# Editing a minibinder against a Bacillota ferredoxin-type protein

The binder covered a largely helical surface of a 4Fe-4S ferredoxin-type domain-containing protein from Bacillota, where hydrophobic side chains lay among polar and charged ones. The starting design, a 75-residue minibinder with three helices, served as the first lead. All structures and binding changes described here came from computation, not experiment.

Target sequence: MHAVRNIRLCTKDCLCLYVCPTGATDTETGQVDASKCIGCGICANACPSGAISMVPEKYPPQQKKDKRTTEHLNKLAASKVKQEAMAAAIGRGTADPVVKQFAAALERSNRLMAEDLYREAGYMLPQSRNTHELLMSMVSDDDKLPEDFPKESVRRLLDLLEVNE

Starting binder sequence: AEATEIALDSLRQFDRVADRVLQFLRRALRTKNPRRVRRFVQRLLERVLEIGRRSNSPVVRRYIEFLEEQKLTEP

A model of the two together, with the target as the first chain:
């Protein structure tokens, strides 16, 4: 196993730099150096924002799920995404600090739940067929993408990753 | 398959409750009584936690654990 930093979640508290026995967390890219990581998990336990996860060195192939189950999981995940957006809007629209804290907690909780549900539906990794096909369709169809969508980065990712289904 | 269907039903029930909580919160914010809003928020949080703790879903349990870590009910 090795550590991976989610740069979007990272609040730059830098505790991982202090606790890492090999210096694997101190990189110019902001990502953990997998060649130095010994898999101890100390950085993941120390991170106050929860930005560091322990992942296997090689992901097993995804197990197929029933199509009906996948459809239900996708619907539930979409509902949680809508609830995340509603909680975010509530938090922006209030001056009450207690309501802001509650809305922020709901926003993050719905995001985590949506991620778990999409993972169960088979959108775990870019190597899964459904995720690969989604990313390919997004890169191929410019009309739907935001102006700042990182198309070139996604193309490079698709070139580097094999579908493991 | 039976266990998967039971877990999905638990998730759907929790999802409906969570949606109602957010809808109530949004409506409650239209009131200009901040003490009533704060009390309403506390009751909604307690309701979410109560229902979620009974769930058989690992996904719901992680959601509940995160909310409890925020310590919103302690003050």
């Amino acid at each position: 196993m090795h550590a991976v930093r989610n740069i979007r979640l990272c609040t730059k508290d830098c505790l991982c730099l202090y606790v890492c026995p090999t210096g694997a967390t101190d990189t110019e890219t902001g990502q953990v150096d997998a060649s130095k990581c010994i898999g101890c998990g100390i950085c993941a336990n120390a991170c106050p924002s929860g930005a560091i996860s322990m992942v296997p060195e090689k992901y097993p192939p995804q197990q197929k799920k029933d199509k009906r189950t996948t459809e239900h999981l996708n619907k539930l995940a979409a509902s949680k995404v809508k609830q995340e957006a509603m909680a975010a809007a509530i938090g922006r629209g209030t001056a009450d600090p207690v309501v802001k804290q509650f809305a922020a907690a709901l926003e993050r909780s719905n995001r985590l739940m949506a991620e778990d549900l999409y993972r169960e539906a088979g959108y775990m990794l870019p190597q899964s067929r459904n995720t690969h096909e989604l990313l390919m369709s997004m890169v191929s169809d410019d009309d739907k993408l935001p102006e700042d969508f990182p198309k070139e980065s996604v193309r490079r990712l698709l070139d580097l990753l094999e579908v493991n289904e | 398959a039976e266990a998967t269907e039971i877990a999905l039903d638990s998730l759907r029930q929790f999802d409906r409750v969570a949606d109602r909580v957010l809808q109530f919160l949004r409506r409650a914010l239209r009131t200009k009584n901040p003490r009533r809003v704060r009390r309403f928020v506390q009751r909604l949080l307690e309701r979410v936690l109560e229902i979620g703790r009974r769930s058989n879903s690992p996904v719901v349990r992680r959601y509940i654990e995160f909310l409890e870590e925020q310590k919103l009910t302690e003050p």

Each mutant was built from the current lead and compared with it. All edited positions belonged to the binder.

## 1. Leu11 and Tyr63

The first mutant changed leucine 11 to asparagine and tyrosine 63 to phenylalanine. Leu11 had rested against target Leu76 and Leu117, and Tyr63 against target Ser109, Asn110 and Met113. Predicted engagement of the target waned. No reliable binding pose emerged, although a polar amide may have been a poor partner for the target's leucines.

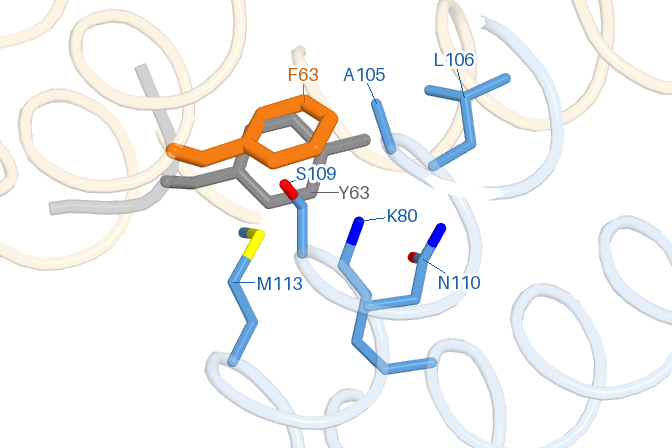
Tyrosine 63 to phenylalanine near target Ser109, Asn110 and Met113, with the old side chain gray, the new one orange and target residues blue. The close-ups each come from a single predicted structure, whose polar contacts are dashed; the text follows the consensus of the predictions, so the two can differ.

## 2. Phe14, Pro34 and Phe66

This mutant combined phenylalanine 14 to valine, proline 34 to glutamine and phenylalanine 66 to arginine. On the target, Phe14 had contacted Met113, Pro34 had grazed Asp96, and Phe66 had covered Ala105, Arg108, Ser109 and Leu112. Applied to the current lead, the edits disfavored predicted binding. The mutant's placement was uncertain, but valine may have been too short to reach the methionine.

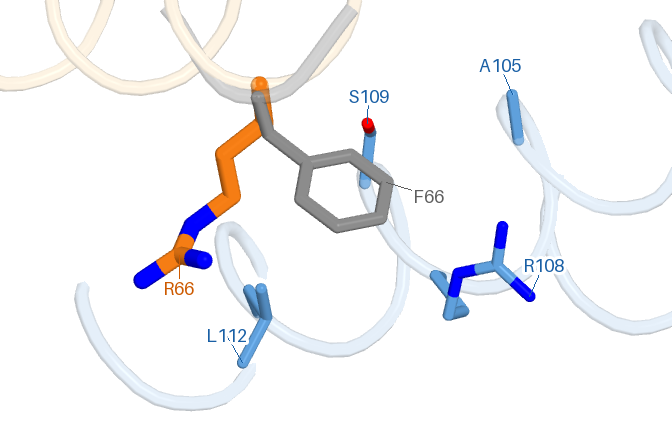
Phenylalanine 66 to arginine beside target Ala105, Arg108, Ser109 and Leu112.

## 3. Gln23, Arg26 and Val41

The edits were glutamine 23 to methionine, arginine 26 to isoleucine and valine 41 to leucine. The original residues had touched target Met86, Ile90 and Phe102, respectively. The changes made the design a far worse predicted binder. No dependable complex was available to explain why greater hydrophobicity beside these nonpolar partners had not helped.

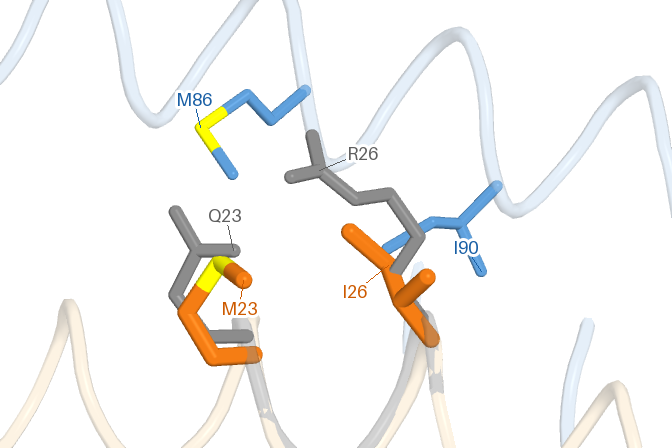
Arginine 26 to isoleucine and glutamine 23 to methionine, with target Met86 and Ile90.

## 4. Thr4, Leu25 and Val41

This mutant carried threonine 4 to histidine, leucine 25 to tryptophan and valine 41 to isoleucine. Thr4 had brushed target Thr69, Leu25 had lain against target Ile90 and Phe102, and Val41 had shared that phenylalanine. In silico, the edits lowered affinity sharply. The pose was unresolved, though larger side chains may have crowded the space around target Phe102.

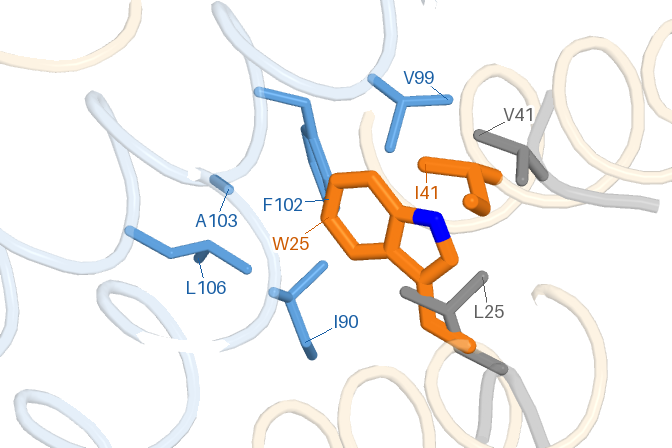
Leucine 25 to tryptophan and valine 41 to isoleucine, with target Ile90, Val99 and Phe102.

## 5. Gln42, Tyr63 and Phe66

Glutamine 42 to arginine accompanied tyrosine 63 to phenylalanine and phenylalanine 66 to arginine. Gln42 had only skimmed target Val98, while the aromatic residues had covered the target helix from Ala105 to Met113. When these edits were introduced, predicted binding held roughly steady, and the lead was kept.

Phe63 retained the tyrosine's partners and formed a backbone hydrogen bond with target Ser109. Arg66 only grazed target Arg108 and Ser109, and Arg42 found no stable partner. Binder Val21 gained target Phe102, while binder Leu11 lost target Leu117. In this combination, neither the hydroxyl at 63 nor the ring at 66 appeared essential.

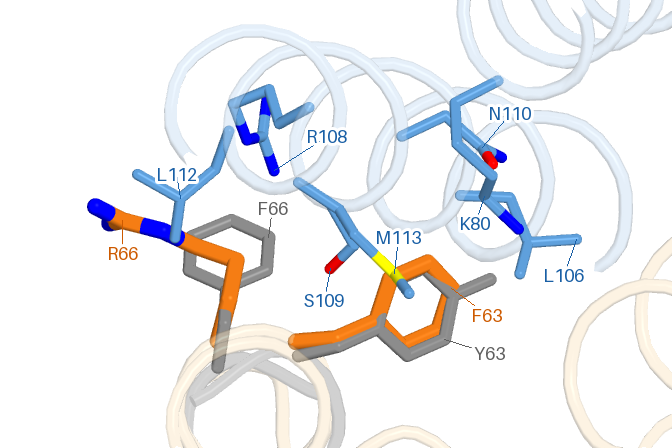
Tyrosine 63 to phenylalanine and phenylalanine 66 to arginine, with target Arg108, Ser109, Asn110 and Met113.

## 6. Phe14 and Val41

Phenylalanine 14 to valine was paired with valine 41 to leucine, at positions that had contacted target Met113 and Phe102, respectively. This mutant was predicted to bind less tightly than the current lead, and it could not be placed reliably. Both edits had appeared in earlier unfavorable mutants, but neither was tested alone.

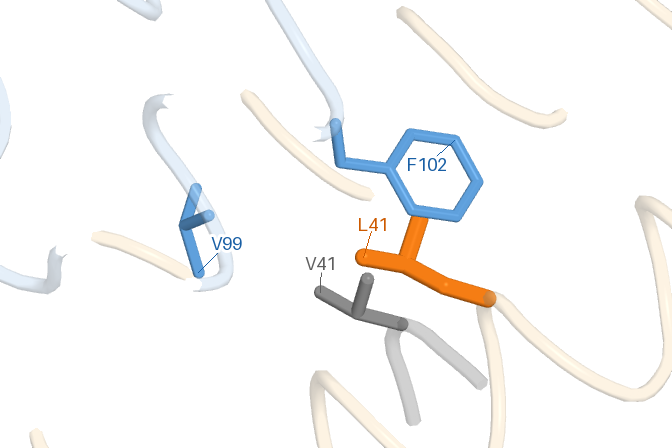
Valine 41 to leucine beside target Val99 and Phe102.

## 7. Tyr63, Phe66 and Gln70

The edits were tyrosine 63 to leucine, phenylalanine 66 to arginine and glutamine 70 to valine. The rings had lain along the target helix around Ser109, and Gln70, in the following loop, had touched target Ala105. Computed engagement of the target waned markedly, leaving no trustworthy pose. Mutant 5 had tolerated Arg66 while keeping a ring at 63, so the loss of that ring or the loop edit seemed a likelier cause.

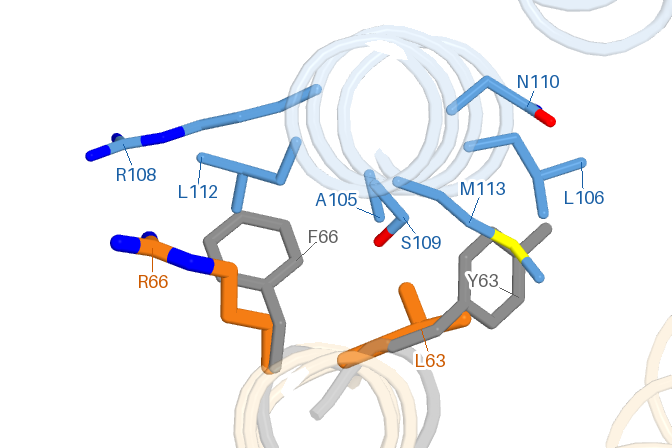
Tyrosine 63 to leucine and phenylalanine 66 to arginine, superimposed on the earlier pose, with target Ala105, Arg108, Ser109 and Met113.

## 8. Leu11, Leu22 and Val60

This mutant combined leucine 11 to isoleucine, leucine 22 to methionine and valine 60 to leucine. On the target, Leu11 had met Leu76 and Leu117, Leu22 had nestled among Gln83, Ala87 and Leu106, and Val60 had brushed Met113. Applied together, the edits disfavored modelled binding. The pose was uncertain, but since all three preserved hydrophobicity, side-chain shape may have mattered.

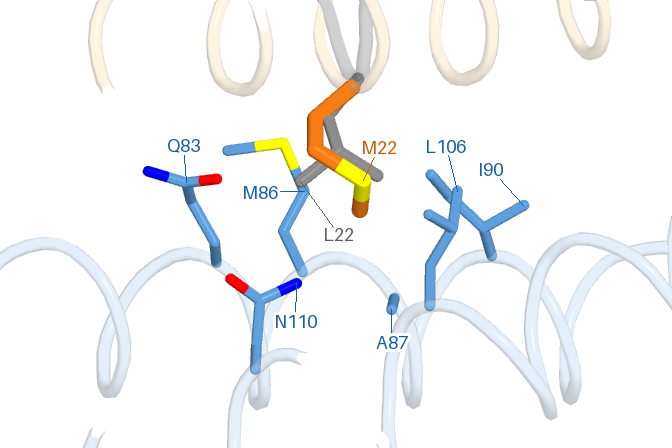
Leucine 22 to methionine among target Gln83, Met86, Ala87 and Leu106.

## 9. Leu11, Arg12 and Phe66

The edits were leucine 11 to arginine, arginine 12 to tyrosine and phenylalanine 66 to tyrosine. Leu11 and Arg12 had both leaned on target Leu76, and Phe66 on the target patch between Ala105 and Leu112. The changes made the design a worse predicted binder, with no settled pose. A charge at 11 may have been poorly accommodated beside the target's leucines.

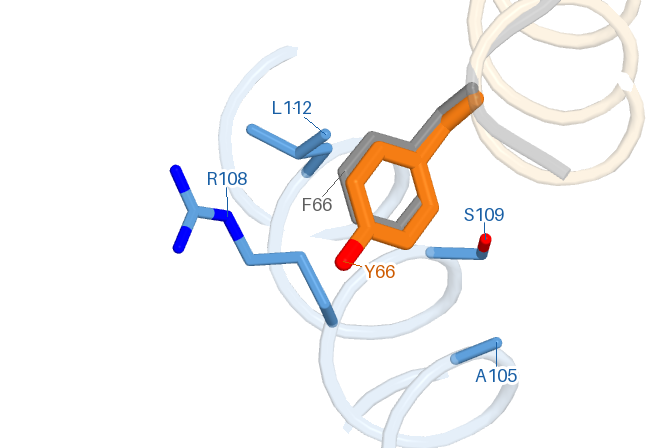
Phenylalanine 66 to tyrosine with target Ala105, Arg108, Ser109 and Leu112.

## 10. Pro34 and Phe66

Proline 34 to asparagine was combined with phenylalanine 66 to histidine. Pro34 had lain at the fringe near target Asp96, and Phe66 over target Ala105, Arg108, Ser109 and Leu112. In silico, the pair lowered affinity. No reliable contacts were available to explain this, although Pro34 had also been replaced in mutant 2 and may have helped shape the binder's second helix.

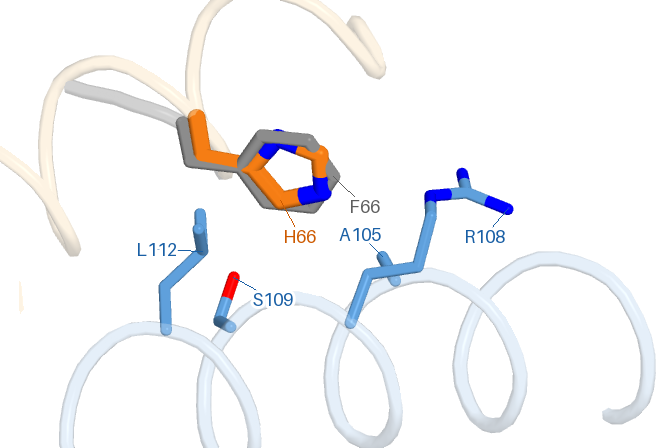
Phenylalanine 66 to histidine with target Ala105, Arg108, Ser109 and Leu112.

## 11. Asp15 and Leu22

This mutant changed aspartate 15 to tyrosine and leucine 22 to isoleucine. Asp15 had formed a salt bridge with target Lys80 and hydrogen bonds with target Ser79 and Gln83, besides touching target Leu76. Leu22 had contacted target Gln83, Ala87 and Leu106. When both edits were introduced, predicted binding declined steeply, and no credible pose remained. A bulky, neutral tyrosine probably could not replace the carboxylate's network, though the branched isoleucine may also have fitted poorly.

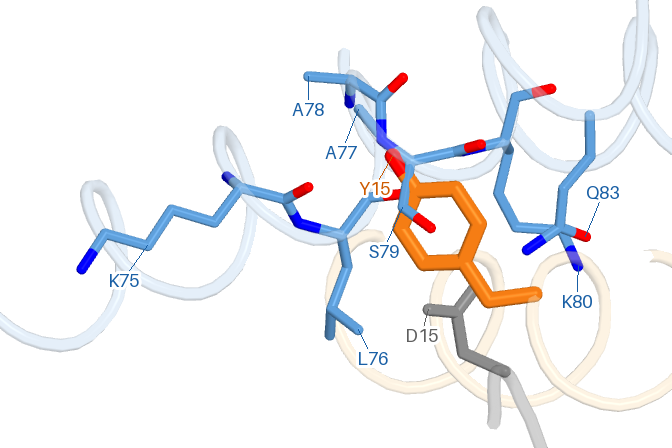
Aspartate 15 to tyrosine, superimposed on the earlier pose, with target Leu76, Ser79, Lys80 and Gln83.

## 12. Ala18 and Phe66

Alanine 18 to valine was paired with phenylalanine 66 to arginine. Ala18 had scarcely reached target Lys80 and Gln83, whereas Phe66 had covered target Ala105, Arg108, Ser109 and Leu112. This mutant was predicted to bind far more tightly and became the current lead, carrying both edits forward.

Val18 packed against target Gln83, and Arg66 against target Leu112, despite the like charge of target Arg108 nearby. Binder Val21 and Leu44 gained target Phe102, and binder Tyr63 gained a backbone hydrogen bond with target Ser109. Binder Leu11 and Asp15 lost contact with target Leu117 and Leu76, respectively. Because Arg66 had appeared in neutral and unfavorable mutants, Val18 filling a gap was a plausible explanation, but it was never isolated.

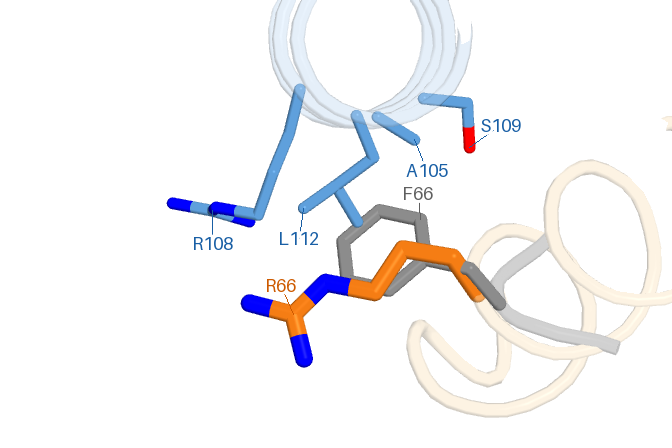
Phenylalanine 66 to arginine with target Ala105, Arg108, Ser109 and Leu112.

## 13. Arg12, Arg62 and Arg66

The edits were arginine 12 to leucine, arginine 62 to leucine and arginine 66 to tyrosine. In the current lead, Arg12 had hydrogen-bonded to target His72, Arg62 had formed a salt bridge with target Asp116 near target Arg119, and Arg66 had touched target Leu112. Predicted engagement of the target waned.

Leu12 settled on target Leu76, Leu62 on target Leu112, and Tyr66 on the patch once covered by phenylalanine. Binder Tyr63 gained target Leu106, while binder Phe14 lost target Met113. The added packing apparently did not compensate for the lost interactions, notably the hydrogen bond and salt bridge.

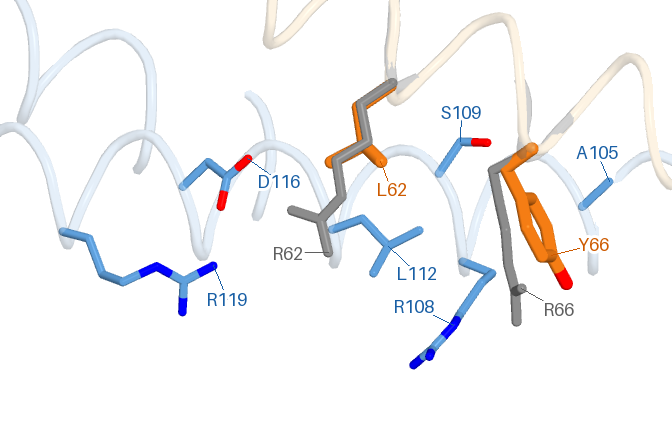
Arginine 66 to tyrosine and arginine 62 to leucine, with target Arg108, Leu112, Asp116 and Arg119.

## 14. Leu29, Val59 and Glu69

This mutant combined leucine 29 to asparagine, valine 59 to serine and glutamate 69 to arginine. Leu29 had contacted target Ile90 and Thr94, and Val59 target Met113, Asp116 and Leu117, while Glu69 had had no stable partner. Applied to the current lead, the edits favored predicted binding, and all three were carried forward.

Asn29 hydrogen-bonded to target Thr94, Ser59 kept target Met113 and Asp116, and Arg69 remained unengaged. Binder Tyr63 gained target Leu106, while binder Arg66 lost target Leu112. Around target Gln101, binder Gln70 traded a backbone hydrogen bond for a side-chain one, binder Lys71 gained a backbone bond, and binder Leu72 withdrew. Polar pairing at the interface edge may have helped, though no single edit could be credited.

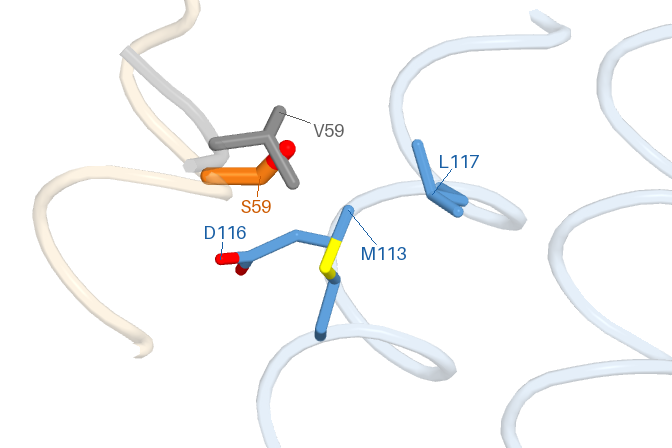
Valine 59 to serine, with the earlier binder superimposed on the new pose, beside target Met113, Asp116 and Leu117.

## 15. Arg12, Tyr63 and Leu72

The edits were arginine 12 to glutamate, tyrosine 63 to leucine and leucine 72 to arginine. Arg12 had hydrogen-bonded to target His72, and Leu72 had rested on target Val98. Tyr63 had spanned target Leu106, Ser109, Asn110 and Met113, hydrogen-bonding to the serine and asparagine. The changes made the design a far worse predicted binder.

Glu12 only grazed target His72 and Leu76, Leu63 kept just target Ser109, and Arg72 found no lasting contact. Other contacts shifted, with binder Glu5 gaining hydrogen bonds to target Thr69 and His72. As in mutant 7, leucine may have covered too little of the surface beneath the ring.

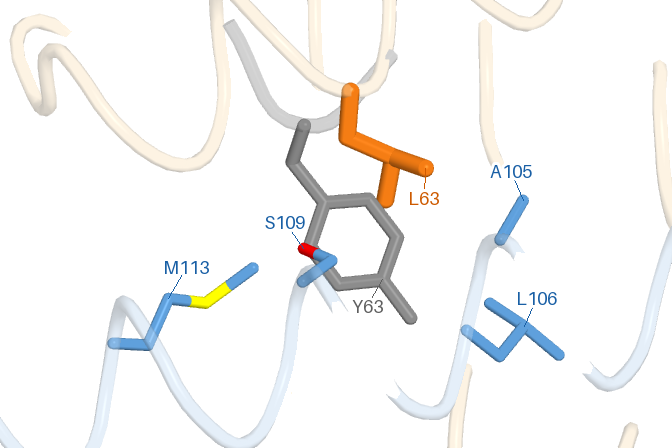
Tyrosine 63 to leucine, with the earlier binder superimposed on the new pose, beside target Ala105, Leu106, Ser109 and Met113.

## 16. Leu11, Leu44 and Arg69

This mutant carried leucine 11 to histidine, leucine 44 to asparagine and arginine 69 to glutamate. Leu11 had contacted target Leu76, Leu44 had brushed target Phe102, and Arg69 had lacked a stable partner. In silico, the edits lowered affinity substantially.

His11 touched target Leu76 and Met113, Asn44 still brushed target Phe102, and Glu69 stayed unengaged. Binder Gln70 and Lys71 lost their hydrogen bonds to target Gln101, and binder Leu72 moved from target Val98 to Gln101 and Phe102. The edited residues' contacts explained little, but replacing leucines with polar residues may have unsettled the binder's packing.

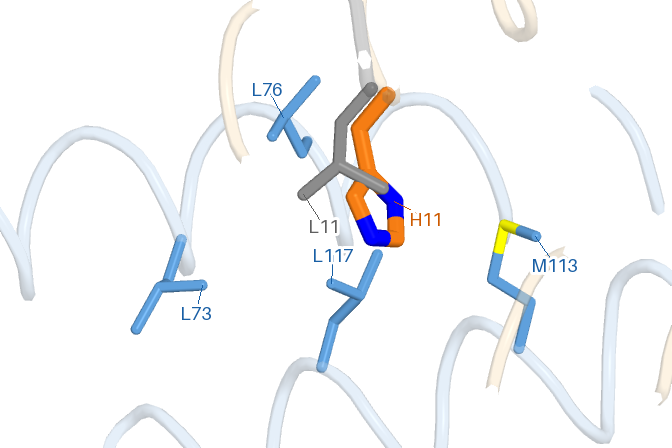
Leucine 11 to histidine with target Leu73, Leu76, Met113 and Leu117.

## The final design and what the target favors

Mutant 14 was the best design overall, with a confidently modelled interface and far better predicted binding than the start. It carried Val18, Asn29, Ser59, Arg66 and Arg69.

Final binder sequence: AEATEIALDSLRQFDRVVDRVLQFLRRANRTKNPRRVRRFVQRLLERVLEIGRRSNSPSVRRYIERLERQKLTEP

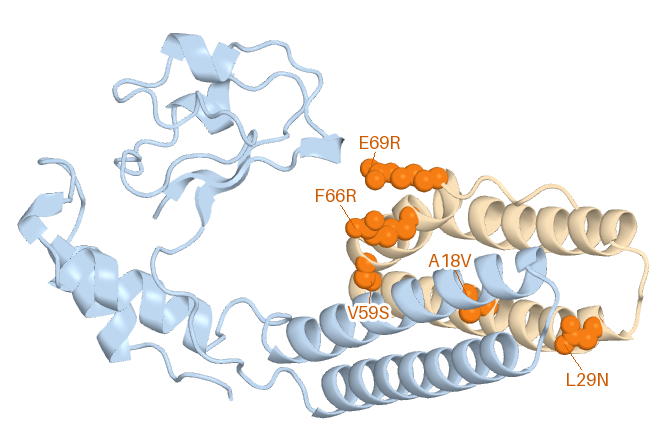
The final complex, with the target pale blue, the binder pale orange and the side chains that differ from the start as orange spheres.

Because edits always came in groups, preferences at single positions remained inferences. The predictions favored closely fitted aliphatic side chains on the binder: Val21, Leu25, Val41 and Leu45 around target Phe102, Val18 and Leu22 against target Gln83, and Leu11 on target Leu76. They also favored aromatic rings at binder positions 14 and 63, against target Met113.

Around this packing, the predictions favored matched polar partners: binder Asp15 with target Ser79, Lys80 and Gln83, binder Arg62 with target Asp116, binder Arg12 with target His72, binder Asn29 with target Thr94, and the binder's terminal loop with target Gln101. Binder positions 59 and 66 accepted serine and arginine. The changes to avoid, by the same predictions, were larger side chains at 25 or 41, replacement of Leu11 or Leu22, loss of the ring at 14 or 63, and exchange of the salt-bridging residues for hydrophobic ones.